# Substitutions in a nanobody against a Marinobacter WGR domain

The target is a WGR domain from Marinobacter.

Target sequence: MKLHYFHGRGPLRELVMALEDHRIELHIRPVGEGLWGLVALAGPERGRPDGQFCRGPWKTQARAESVLRSVAGTMMGKGYEPCPGDYVVWSVVAQRLARTIGAAGEAQAVTPDADADPFQPLV

Starting nanobody, numbered sequentially rather than by an antibody scheme: EVQLVESGGGLVQAGGSLRLSCAASGRTSSISLMGWFRQAPGKERTFVARIRWSDGSTYYADSVKGRFTISRDNAKNTVYLQMNSLKPEDTAIYYCAAHLKGQRKPGFNYWGQGTQVTVSS

Computed backbone of the complex, before any changes:
Amino acid sequence: MKLHYFHGRGPLRELVMALEDHRIELHIRPVGEGLWGLVALAGPERGRPDGQFCRGPWKTQARAESVLRSVAGTMMGKGYEPCPGDYVVWSVVAQRLARTIGAAGEAQAVTPDADADPFQPLV
Amino acid sequence: EVQLVESGGGLVQAGGSLRLSCAASGRTSSISLMGWFRQAPGKERTFVARIRWSDGSTYYADSVKGRFTISRDNAKNTVYLQMNSLKPEDTAIYYCAAHLKGQRKPGFNYWGQGTQVTVSS
Repeated sequence: MKLHYFHGRGPLRELVMALEDHRIELHIRPVGEGLWGLVALAGPERGRPDGQFCRGPWKTQARAESVLRSVAGTMMGKGYEPCPGDYVVWSVVAQRLARTIGAAGEAQAVTPDADADPFQPLV
Repeated sequence: EVQLVESGGGLVQAGGSLRLSCAASGRTSSISLMGWFRQAPGKERTFVARIRWSDGSTYYADSVKGRFTISRDNAKNTVYLQMNSLKPEDTAIYYCAAHLKGQRKPGFNYWGQGTQVTVSS
């Protein structure tokens, strides 16, 4: 699944998505020497995130981007839309979670079920 | 609070076309999204297409882009799925689904009973 907002653009590091007052931020972060992770955060538009989805590590940014696009596509099917004019606001939380992504071996990509909520509660 | 009724399914030869309809009734003023999902025998249900009620924006699964078109008729509270260039792998039960404004969880919370589409080679 491809999001047309990403064609012709450079490396994709961050994506904001929204549905009504629900916000999702997808973050690609370095998580060790040469390793990349994905942190996805969900929550109210005017608040702190209350859910998270973390994957990685991977040896290439391109793998992280592929997983980001897969997650974004699942959320598009759930009615979220990309917000290309919006900047992320949960970077501190994303960075903290990125530090918890381990350095051992490449993780497998997992596509969430279209009907399932992949996010886990924070805390 | 919203009822969804699909129609238009049937048997069609590969390469053919079919148009599905889904009529919504009940508290239809709260609809923010409508869409189509499908479930092939022995498989999980998968996303096909959806349309946002406020601005008509659409989104499609990659497997159907260029072949399927979702559209709406706001006056009739009805969504359509025009399916062209049908393939045997499009054989499935097609479900209409809706998301109503103000729901806390994302995604589709109301579902129709489904309509069978069978594409023969």

Nothing here is measured in the laboratory: the structures and the effect of every substitution are computed predictions.

## Step 1: L33W

Leu33, in the binder's CDR1, rests against target residues Leu19 and Gly79. Replacing it with tryptophan is disfavored by the calculation, and the starting sequence remains the working design. The variant cannot be placed on the target with confidence, possibly because an indole ring needs more room than this site offers.

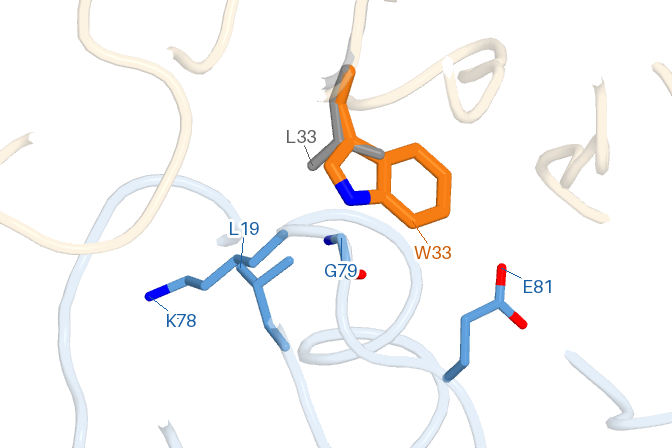
L33W is overlaid on the earlier pose near target Leu19 and Gly79, with the old side chain gray, the new one orange and target residues blue. Here and below, any dashes link polar atoms that lie close in one sampled model; the discussion ignores those that don't recur across predictions.

## Step 2: R50K

Arg50 in CDR2 forms a salt bridge with target Glu81 and a hydrogen bond to the backbone of target Met76. Lysine here is expected to hurt, so arginine stays. No reliable binding mode emerges. Lysine keeps the charge, but its shorter side chain and single amino group may be unable to serve both partners as the guanidinium group does.

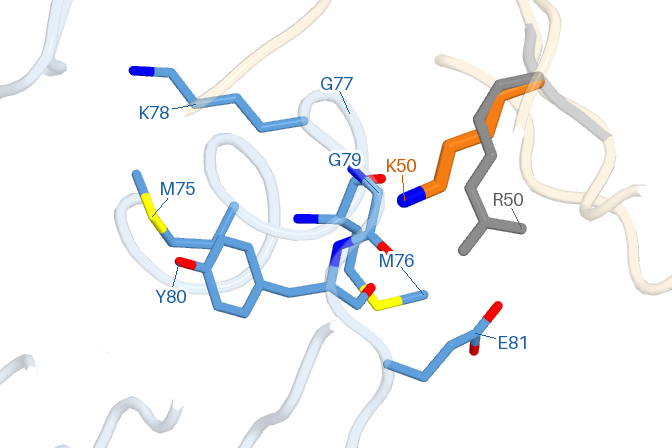
R50K is laid onto the earlier pose beside the target stretch from Met75 to Glu81.

## Step 3: Q103H

Gln103 in CDR3, whose backbone hydrogen-bonds to target His22, becomes histidine. The calculation favors this substitution, and it enters the working design. His103 makes only marginal contact with the target's His22 in this model, so the contacts do not explain the gain.

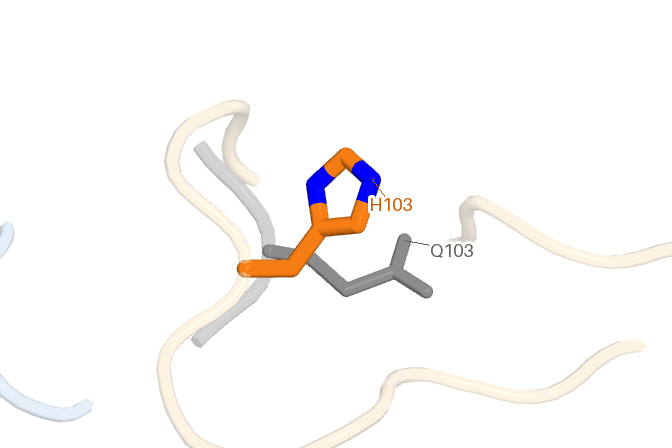
Q103H is shown with no target residue near enough to be drawn.

## Step 4: L100K

Leu100 in CDR3 only grazes target Glu20, and lysine puts a positive charge in its place. The calculation is essentially indifferent, and the working design keeps leucine. Lys100 is just as peripheral and forms no salt bridge, which suggests that this side chain is poorly placed to use the nearby acid.

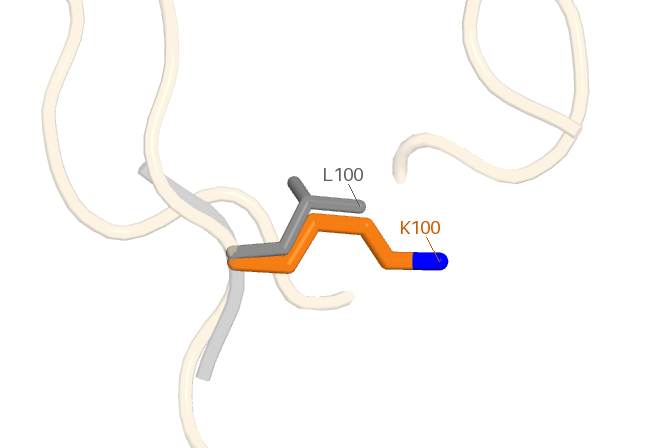
L100K appears in close-up, with no target residue within drawing range.

## Step 5: R52K

Arg52 in CDR2 lies against target Glu81, forms a salt bridge with it and hydrogen-bonds to the backbone of target Gly79. Substituting lysine is disfavored and is not carried forward. The variant's placement is uncertain. As at binder position 50, charge alone seems insufficient, perhaps because the flat guanidinium group can donate hydrogen bonds in several directions over a wider span.

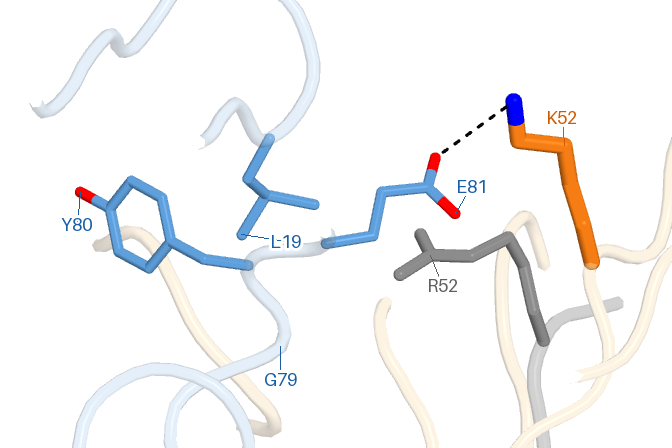
R52K is shown with target Leu19, Gly79, Tyr80 and Glu81.

## Step 6: L33W

Tryptophan again replaces the binder's Leu33, now in the design carrying His103, where the leucine still contacts target Leu19 and Gly79. In this background it is expected to hurt severely, and leucine is retained. Once more there is no dependable model of the complex, consistent with a ring too bulky for the site in either background.

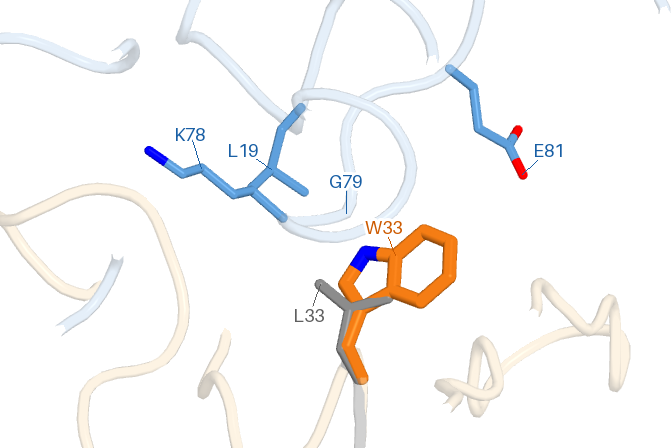
L33W is superimposed on the earlier pose among target Leu19, Lys78, Gly79 and Glu81.

## Step 7: R52S

Serine takes the place of the binder's Arg52, which links target Glu81 and the Gly79 backbone. The calculation strongly disfavors the change, leaving the working design as it was. The prediction settles on no clear arrangement. Short and uncharged, serine presumably gives up both the salt bridge and the reach to the target backbone.

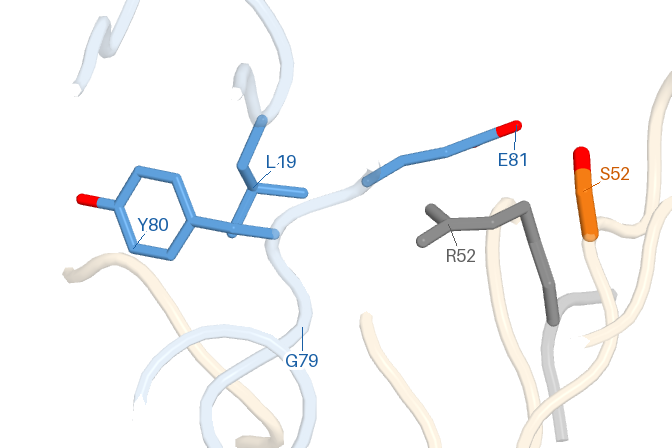
R52S is seen beside target Leu19 and Gly79 through Glu81.

## Step 8: Y59M

Tyr59 in CDR2 lies against Gly73, Met76 and Gly77 of a target helix. Methionine at this position is expected to hurt considerably, and tyrosine stays. The modelled complex is too uncertain to assign new contacts. Glycines leave a shallow, open patch on a helix, which a rigid aromatic ring probably covers better than a flexible hydrophobic chain.

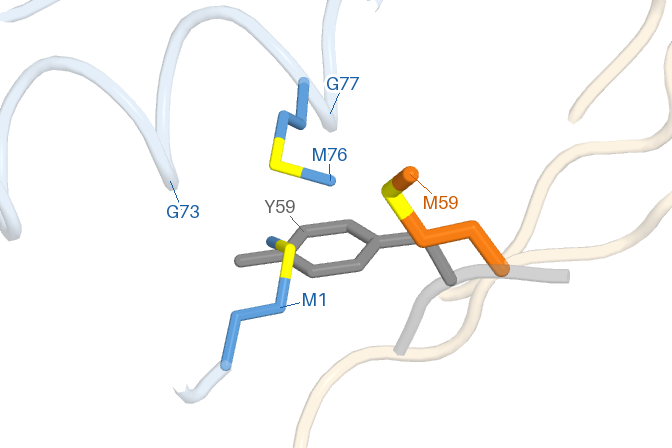
Y59M is shown with target Met1, Gly73, Met76 and Gly77.

## Step 9: Y59S

The binder's Tyr59, on the same helical patch, changes to serine, which has a hydroxyl but no ring. This substitution is heavily disfavored and is set aside. It also yields no trustworthy placement. Neither a hydrophobic chain nor a small alcohol stands in for tyrosine, pointing to the ring's size and shape as the likely requirement.

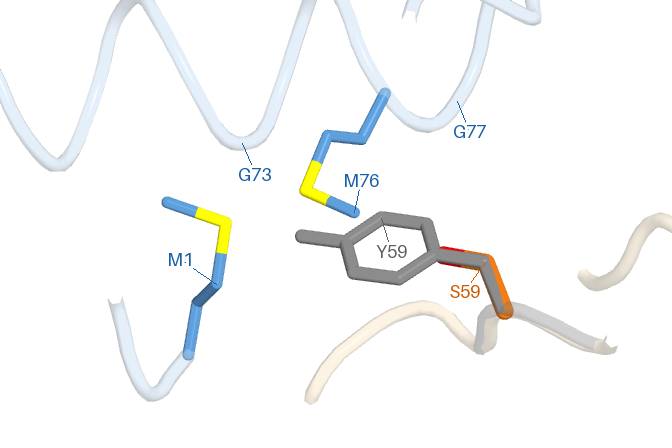
Y59S is overlaid on the earlier pose next to target Gly73, Met76 and Gly77.

## Step 10: G102Y

Gly102 in CDR3 contacts target Glu20 through a backbone hydrogen bond. A tyrosine here is expected to help, and the working design becomes Q103H/G102Y.

Tyr102 preserves the hydrogen bond and adds packing against the target's Glu20. Elsewhere, binder Phe37 meets target Ala114, binder His99 meets target Leu19, and binder Arg45 recovers the salt bridge to target Asp115 seen in the starting design. The ring plausibly fills space that glycine leaves empty, although these other contacts may contribute.

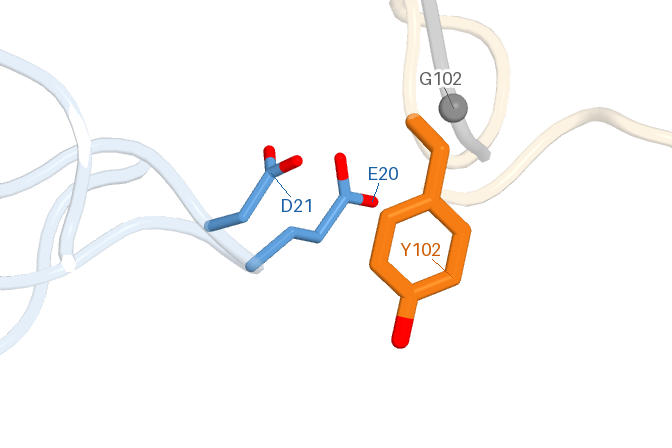
G102Y is shown alongside target Glu20 and Asp21.

## Step 11: K101S

Lys101 in CDR3, in only glancing contact with target Glu20, becomes serine. The calculation disfavors this by a wide margin, so lysine is kept. The variant has no well-defined position on the target, and so slight an original contact does not account for that. Lysine may supply longer-range attraction to the acidic target loop, or support the conformation of CDR3.

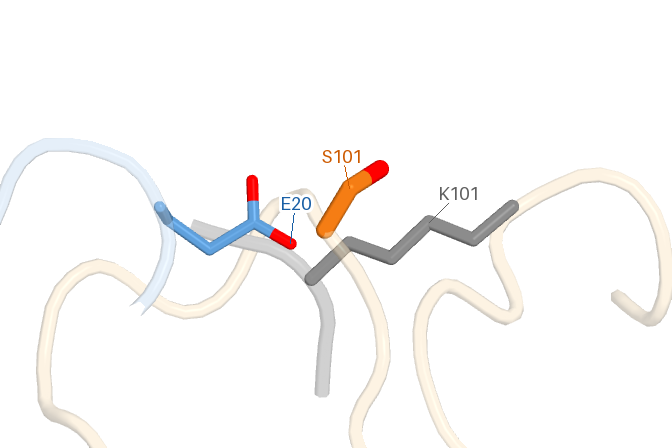
K101S is pictured with target Glu20.

## Step 12: R52S

Serine replaces the binder's Arg52 in the Q103H/G102Y background, where the arginine still engages target Gly79 and Glu81. It is again expected to hurt greatly and is not adopted. No credible complex is predicted, suggesting that the added CDR3 packing cannot make up for the loss of this CDR2 contact.

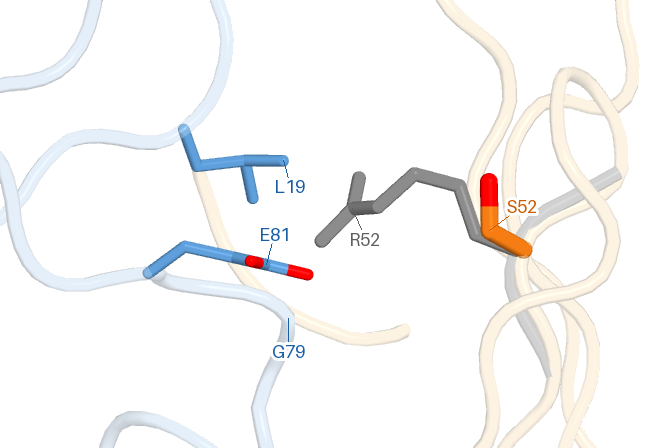
R52S is laid onto the earlier pose near target Leu19, Gly79 and Glu81.

## Step 13: H99R

His99 in CDR3 sits against target Leu19 and hydrogen-bonds to target Glu20. Its replacement by arginine is favored by the calculation, making the working design Q103H/G102Y/H99R.

Arg99 lies along both target residues and forms a salt bridge with Glu20, while binder Leu33 loses its contact with target Gly79. Histidine is mostly uncharged at neutral pH, so a longer, fully charged side chain is probably a better partner for the carboxylate.

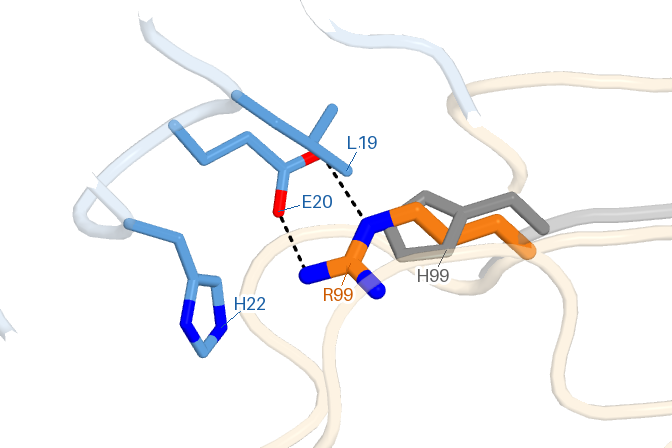
H99R is shown with target Leu19, Glu20 and His22.

## Step 14: R52Y

The binder's Arg52, still paired with target Glu81 and the Gly79 backbone, changes to tyrosine. This is strongly disfavored, and arginine remains. The variant's binding mode is unresolved. Tyrosine offers bulk and a hydrogen-bond donor but no charge; together with the lysine and serine results, this suggests that the site needs both arginine's charge and its geometry.

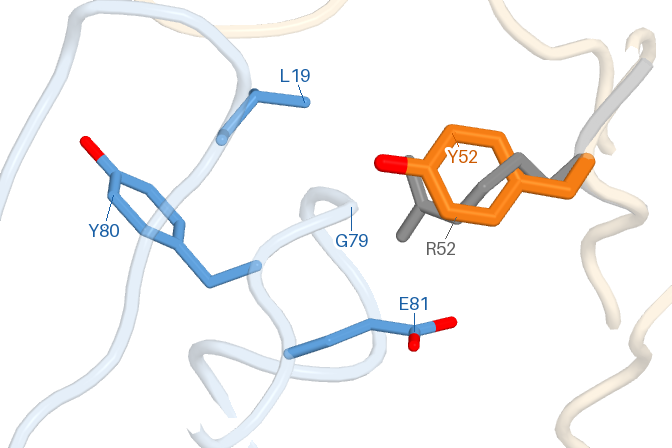
R52Y is superimposed on the earlier pose with target Leu19, Gly79, Tyr80 and Glu81.

## Step 15: K101R

Arginine replaces the binder's Lys101, which just brushes target Glu20. The substitution is expected to make little difference, and the working design keeps lysine. Arg101 has the same faint contact. Since serine is disfavored here and arginine is tolerated, a long, positive side chain of either kind appears sufficient.

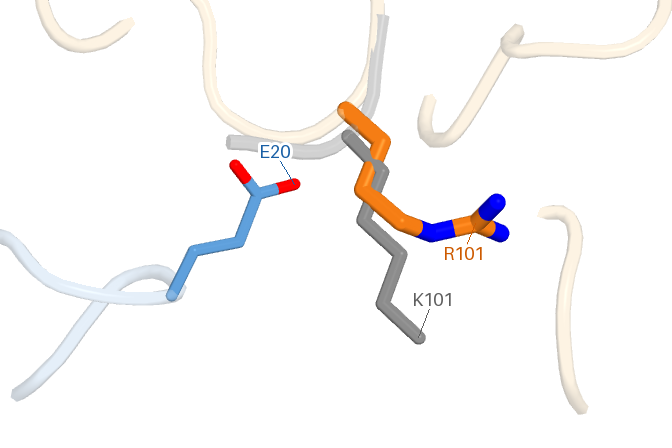
K101R is seen next to target Glu20.

## Step 16: R50N

Asparagine replaces the binder's Arg50, which bridges target Glu81 and the Met76 backbone. The calculation sharply disfavors it, and the working design is unchanged. New contacts cannot be read with any confidence. Asparagine can donate hydrogen bonds, but it is neutral and probably too short to span these partners.

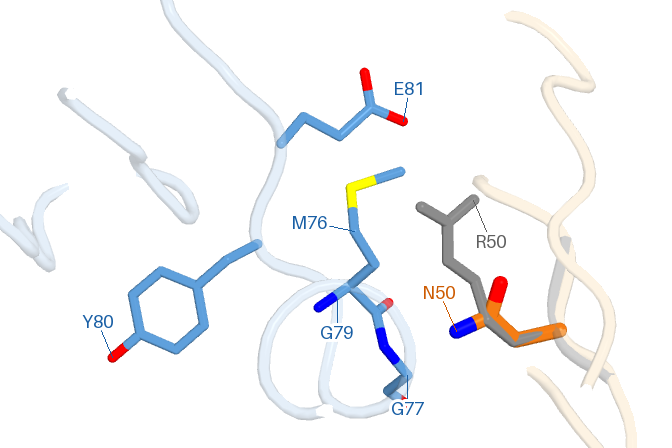
R50N is overlaid on the earlier pose near target Met76, Gly77 and Gly79 through Glu81.

## The design with Q103H/G102Y/H99R

The best design overall carries three CDR3 substitutions, Q103H/G102Y/H99R. The calculation strongly favors it over the starting nanobody, although its interface is predicted with only moderate confidence.

Final sequence: EVQLVESGGGLVQAGGSLRLSCAASGRTSSISLMGWFRQAPGKERTFVARIRWSDGSTYYADSVKGRFTISRDNAKNTVYLQMNSLKPEDTAIYYCAARLKYHRKPGFNYWGQGTQVTVSS

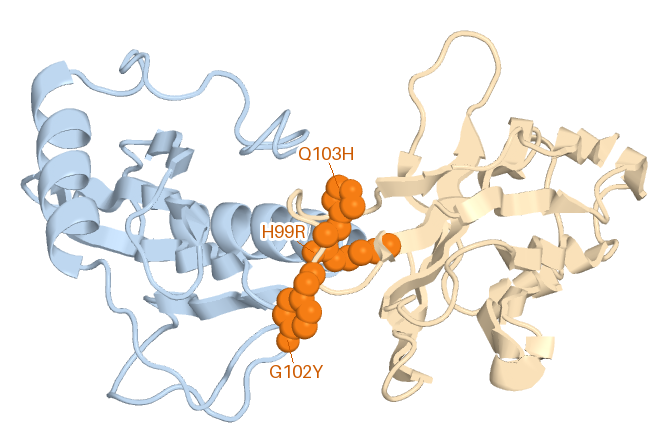
The whole final complex is shown with the target pale blue, the binder pale orange and the side chains that differ from the start as orange spheres.

## What the predictions favor against this target

The modelled interface rests on two target segments. Along the first, Met76 to Glu81, the predictions favor arginine at binder positions 50 and 52, each pairing with target Glu81 while hydrogen-bonding to the target backbone. They also favor tyrosine at binder position 59, lying over target Met76 and Gly77. Binder Phe47, Pro106 and Phe108 add packing on this segment, though no step tests them.

Along the second segment, target Leu19 to His22, the predictions favor arginine at binder position 99 for a salt bridge to target Glu20, and tyrosine at 102 to cover target Glu20 and Asp21. Binder Ser32 also hydrogen-bonds to that glutamate. In the final model, binder His103 and Arg104 bond to target His22 through their backbones, which leaves the preference for histidine at 103 unexplained. Binder position 101 appears to need lysine or arginine despite its minimal contact, whereas a positive charge at 100 brings no predicted gain.

The predictions argue against tryptophan at binder position 33, methionine or serine at 59, and serine at 101. They also disfavor every replacement tried for the binder's Arg50 and Arg52, even lysine, which preserves the charge.